The starting design was a nanobody modelled against a VRR-NUC domain containing protein.

Target: MATLTDVVPTEHFEQREFVKWFRQTYHGVRIFAVPNGGARSIATAARLKAEGVCSGVPDLFIPAWKLWVEMKRQKGGVVSAEQKDWIAYLESVGYKTMVCKGAEDAKNKIMNLQQTS

Starting nanobody: QVQLVESGGGSVQAGGSLRLSCAASGYTSAIYAIGWFRQAPGKEREGVAALRWKDGRTYYADSVKGRFTVSLDNAKNTVYLQMNSLKPEDTALYYCAALTSFDYRLLDEEVYFYWGQGTQVTVSA

In silico complex, binder last:
Amino acid sequence: MATLTDVVPTEHFEQREFVKWFRQTYHGVRIFAVPNGGARSIATAARLKAEGVCSGVPDLFIPAWKLWVEMKRQKGGVVSAEQKDWIAYLESVGYKTMVCKGAEDAKNKIMNLQQTS
Amino acid sequence: QVQLVESGGGSVQAGGSLRLSCAASGYTSAIYAIGWFRQAPGKEREGVAALRWKDGRTYYADSVKGRFTVSLDNAKNTVYLQMNSLKPEDTALYYCAALTSFDYRLLDEEVYFYWGQGTQVTVSA
């Protein structure tokens, strides 16, 4: 009867739970998502690319902390070459980044980051 | 892109010492930490030691505490692993790796994006 532990929540579920927790925990610290994923028509994808949407940009930004957050599923998430390149670039120009395997991992990393400041 | 090149491997008798080097190039300002990992024949790769780039804080696996020391030469963008009191069990292919995002699990290979080619360390009984 342990088959329920084999279900891996979607990346969207994890990001939603993290954002909810973040806003409840750090009232007044703003966080927003970069809409760089999801199913789209060919026409919509082409329009967004022309408007400046880039593959590999991390999912979330926290401006007050100069922090970018990439959200992945708890298991099976892969950091693409484009994502690695963006992460290295952002770090090189003075931003912080983190790659999180689910909302719980993200919470732990946020709390650990606050302890070292 | 971050590039890493290990050197300093070789053969030594038990009780001896070696110093490994990990020279970093490319986007070195993106490096948060450097980790040392090793893989013995027939075993899983394991974390050995790590150093946080900005503050020099160090972390060690229990099996090497007191024998290995990791250090950074900022001027050369080079991290060293000083290995003392070597044992036959330390025989392995040693890798350095670069972490380019925040994480606190510095001995977990899964958090590292960039890897060197490895350098062989052989410790004879």

Residues are numbered sequentially along each chain, not by an antibody scheme. All structures and binding outcomes here came from prediction rather than experiment.

In CDR1, Y27 and A30 rested on the target's helical A88. In CDR3, S101 lay against the target's strand residue T97, while F102 formed a backbone hydrogen bond with T97 and touched target M98, K109 and L113. Binder Y104 covered target N108, K109 and N112, and binder F113 met target V79, K84 and I87. Salt bridges joined binder D103, R105 and E110 to target K109, D105 and K101, respectively. Each candidate was built from and compared with the incumbent, the best design so far.

T100R, F102D and Y114T, applied together, yielded a much looser predicted binder, with no reliable pose. Binder T100 and Y114 had only grazed the target. Aspartate at 102 replaced a well-packed ring with a charge, a plausible but unisolated cause.

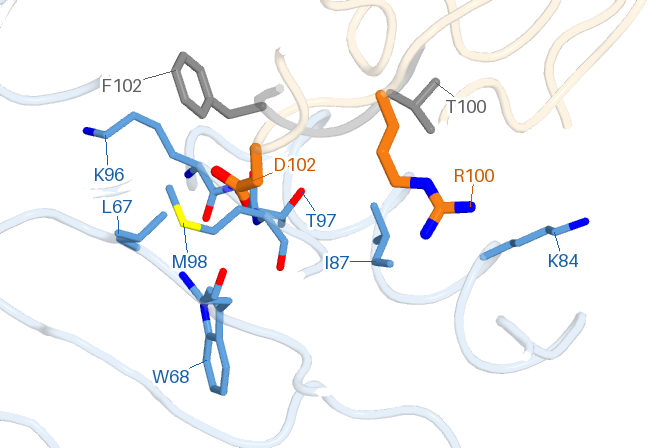
F102D and T100R overlaid on the earlier pose near target K96, T97 and M98, with old side chains gray, new ones orange and target residues blue, as in all close-ups. Only one of the repeated predictions is pictured each time, with dashes for its possible hydrogen bonds; the text follows the consensus of the predictions, so the two can differ.

The computed verdict on T100V with F102I was a large loss in affinity. No dependable pose emerged. Both new residues were hydrophobic, but branched isoleucine may have been a poor substitute for the ring against target M98 and L113.

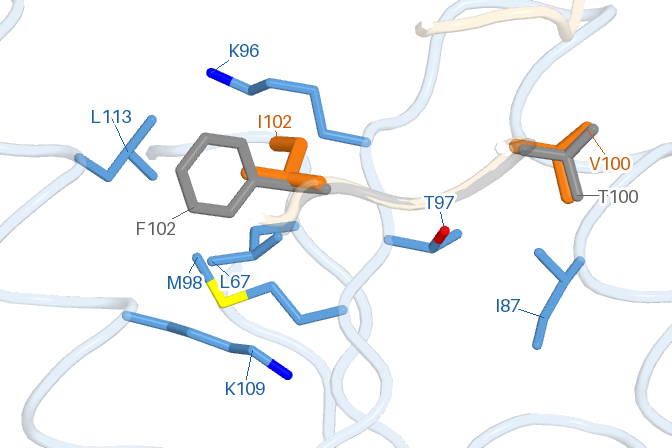
F102I and T100V near target I87, T97, M98 and L113.

S29Y, S101G and Y104F were predicted to impair binding severely, and the complex could not be modelled with confidence. The swaps enlarged a peripheral CDR1 residue, removed the side chain lying on target T97 and deleted a hydroxyl near target N108 and N112. Their effects could not be separated.

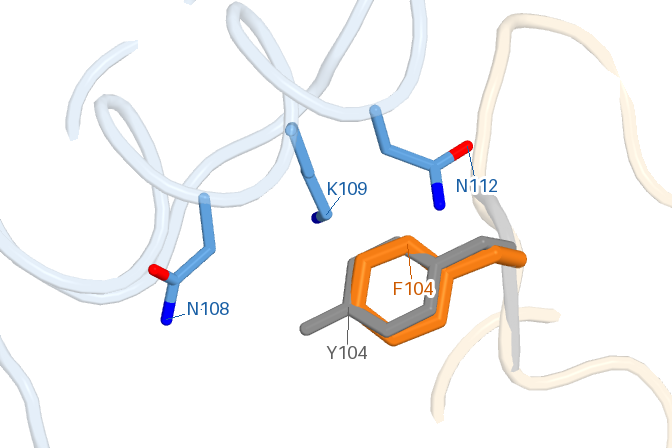
Y104F beside target N108, K109 and N112.

T28V and F102R were examined next. Predicted binding was enhanced, and this candidate became the incumbent. Binder position 28 made no lasting contact before or after. R102 kept the backbone bond to target T97 but traded the ring's contacts for packing on target K96 and T97 and a salt bridge to target E91. Binder S101 also gained hydrogen bonds to target T97 and M98. Arginine, long enough to lie along the strand and reach the helix's acid, was the likelier contributor.

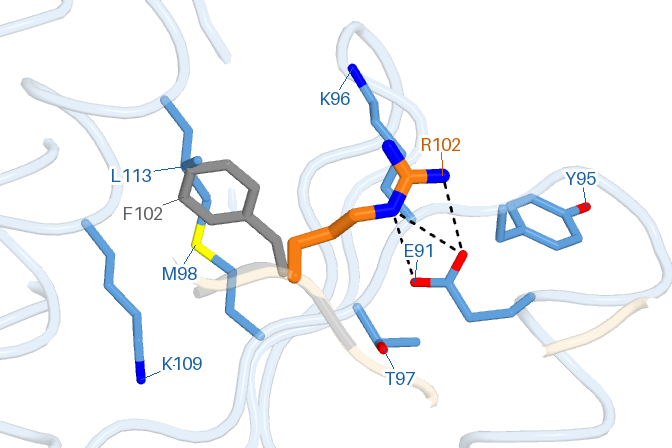
F102R among target E91, K96, T97 and M98.

R102S with R105N yielded a far looser binder in the model, without a credible pose. Neither short, neutral residue could preserve the salt bridges to target E91 and D105. That loss probably outweighed any relief of repulsion between binder R105 and target K109.

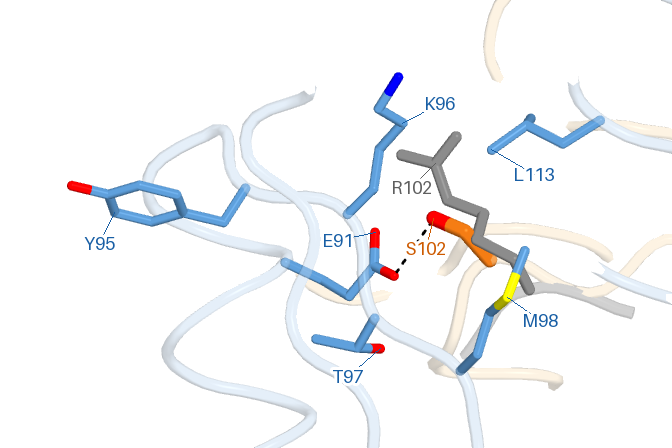
R102S near target E91, K96 and T97.

For S101N, D103L and F113Y, the prediction was a steep fall in affinity. No trustworthy pose was found. Leucine could not form the salt bridge to target K109, asparagine may have crowded the serine's place on the strand, and tyrosine added a hydroxyl to a ring that had rested on target K84, I87 and V99.

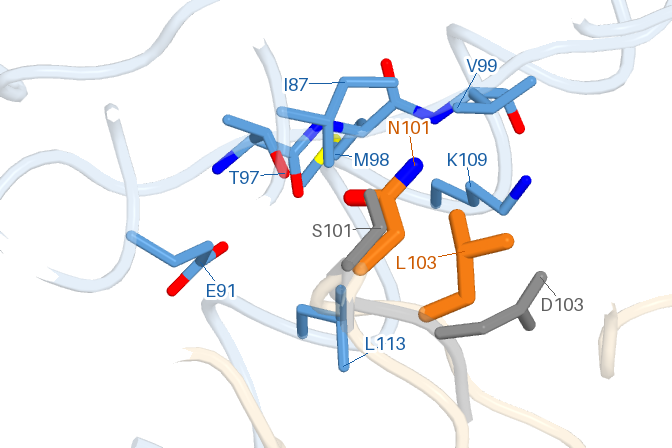
S101N and D103L overlaid on the earlier pose near target T97, M98 and K109.

S101R and D103Y were expected to impair binding greatly, and the candidate's placement was uncertain. A bulky residue replaced the serine bonded to target T97 and M98, and the acid facing target K109 was again removed. Either could have been responsible.

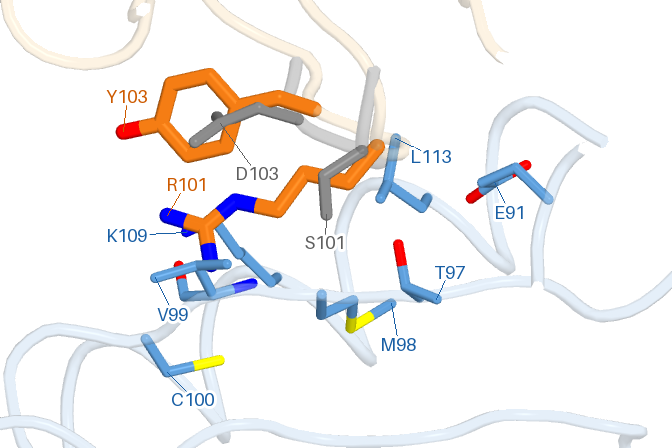
S101R and D103Y overlaid on the earlier pose near target T97, M98 and K109.

A30V and Y32R were then tested in CDR1. Computed binding was sharply diminished. V30 extended its packing from target A88 to E91 and S92, and R32 formed a salt bridge with E91, where tyrosine had only brushed target L113. However, binder Y27 left target A88, and binder S101 lost its hydrogen bonds to target T97. A second arginine at E91 may have competed with binder R102, though the contacts did not settle this.

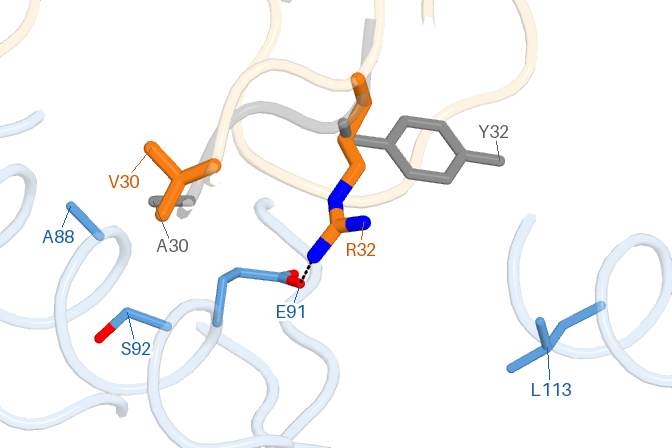
A30V and Y32R near target A88, E91 and S92.

Y27Q, S29T and A30V yielded a tighter predicted binder, which replaced the incumbent. Q27 only skimmed target A88 and T29 made no stable contact, but V30 again spread across target A88, E91 and S92. Binder F113 gained a backbone hydrogen bond to target K84. Broader coverage of the helix may have helped, and valine's tolerance here cast suspicion on Y32R in the previous candidate.

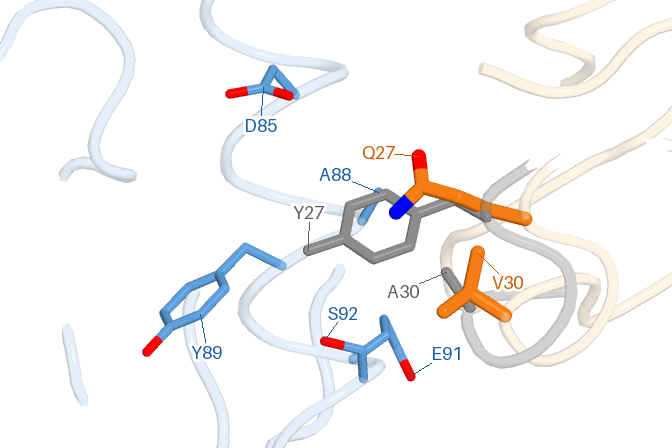
A30V and Y27Q near target A88, E91 and S92.

The modelled result of Q27L with V30A was a gain in affinity, and both swaps were carried forward. L27 packed on target A88 and S92, while the restored alanine touched only A88. Binder T29 now reached target S92, and binder R102 added packing on target E91. Leucine plausibly suited these small helix residues better than polar glutamine. The gain came despite lost hydrogen bonds from binder S101 to target T97 and from binder F113 to target K84.

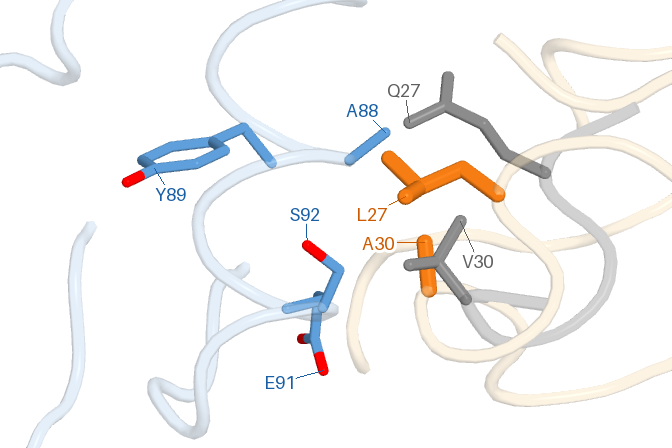
V30A and Q27L near target A88, Y89 and S92.

R102I and Y104H were predicted to impair binding heavily. I102 kept the backbone bond to target T97 and touched target K96 and M98, but lost the E91 salt bridge. The smaller H104 retained only target N112 of tyrosine's three partners. Both losses probably mattered.

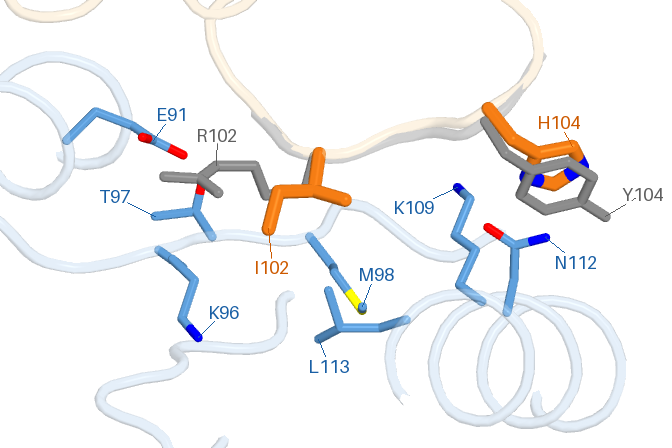
R102I and Y104H near target E91, T97, K109 and N112.

D103W was examined with E110D. Predicted binding was greatly diminished, leaving no convincing pose. Tryptophan removed the charge paired with target K109, while aspartate kept its charge but may have been too short to reach target K101.

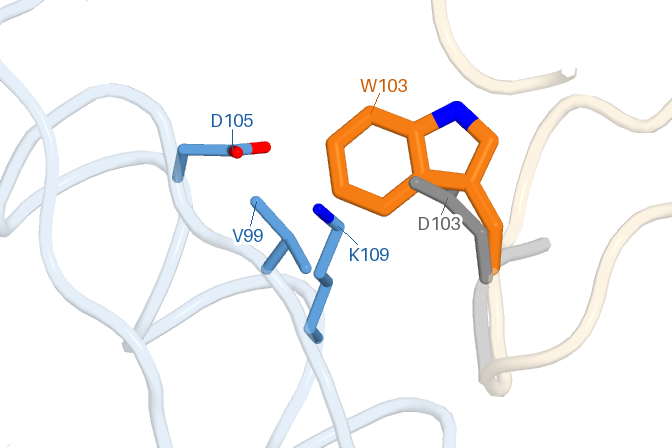
D103W overlaid on the earlier pose near target V99, D105 and K109.

T100V with F113L yielded a much looser computed binder. V100 gained a backbone hydrogen bond to target T97, and L113 gained one to target K84, on which binder Y114 now also packed. Yet leucine, though still on target V79 and K84, missed V99, and binder R102 lost its packing on target E91. The new bonds apparently did not compensate for a poorer fit.

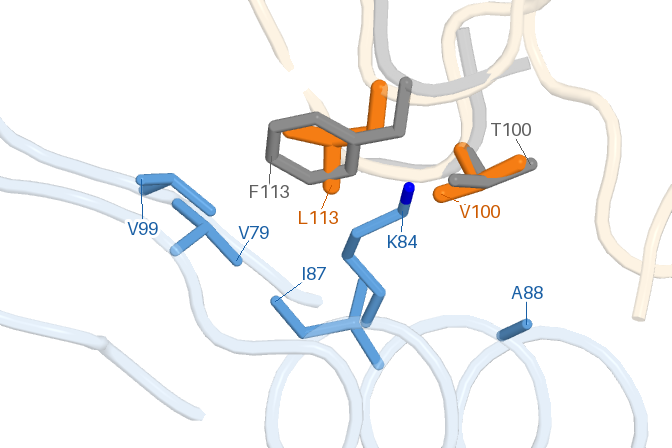
F113L and T100V near target V79, K84, I87 and V99.

The forecast for L27M with A30M was a large loss in affinity, with no well-defined pose. Both positions had rested on target A88. Alanine and valine had each fitted at binder position 30, so the longer methionine may have crowded the helix.

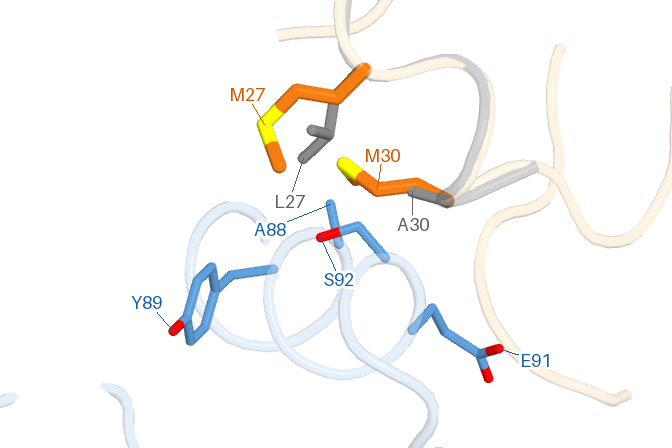
A30M and L27M overlaid on the earlier pose near target A88 and S92.

T100S and F113N were predicted to impair binding severely, and no reliable pose remained. Binder T100 had made only glancing contacts, whereas small, polar asparagine replaced the ring against target V79, K84 and V99, probably the costlier swap.

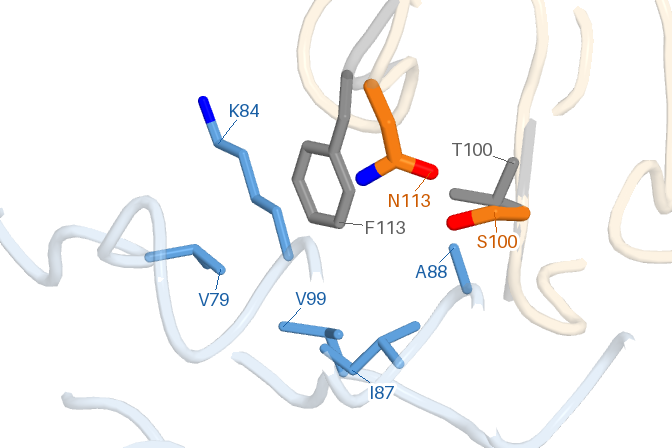
F113N and T100S overlaid on the earlier pose near target V79, K84 and V99.

The best design overall was the incumbent produced by Q27L and V30A. It differed from the start by Y27L, T28V, S29T and F102R, had a confidently modelled interface and was predicted to bind far better.

Final nanobody: QVQLVESGGGSVQAGGSLRLSCAASGLVTAIYAIGWFRQAPGKEREGVAALRWKDGRTYYADSVKGRFTVSLDNAKNTVYLQMNSLKPEDTALYYCAALTSRDYRLLDEEVYFYWGQGTQVTVSA

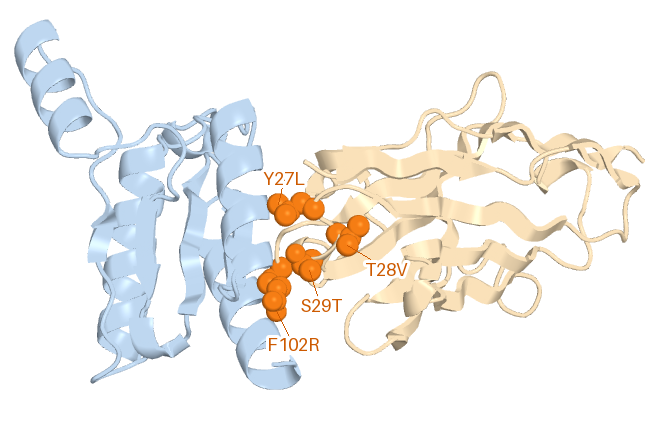
The whole final complex, with the target pale blue, the binder pale orange and side chains differing from the start as orange spheres.

Although no swap was tested alone, the predictions favored a binder with arginine at 102, its backbone bonded to target T97 and its charge paired with target E91. They favored a small serine at 101, tyrosine at 104 over target N108, K109 and N112, and phenylalanine at 113 against target V79, K84 and V99. Binder D103, R105 and E110 were best left paired with target K109, D105 and K101. In CDR1, leucine at 27 and a compact residue at 30 suited the helix around target A88 and S92. The predictions argued against bulk at binder positions 30 and 101, a second arginine aimed at target E91, smaller replacements for the interface rings at 104 and 113, and giving up the salt bridges.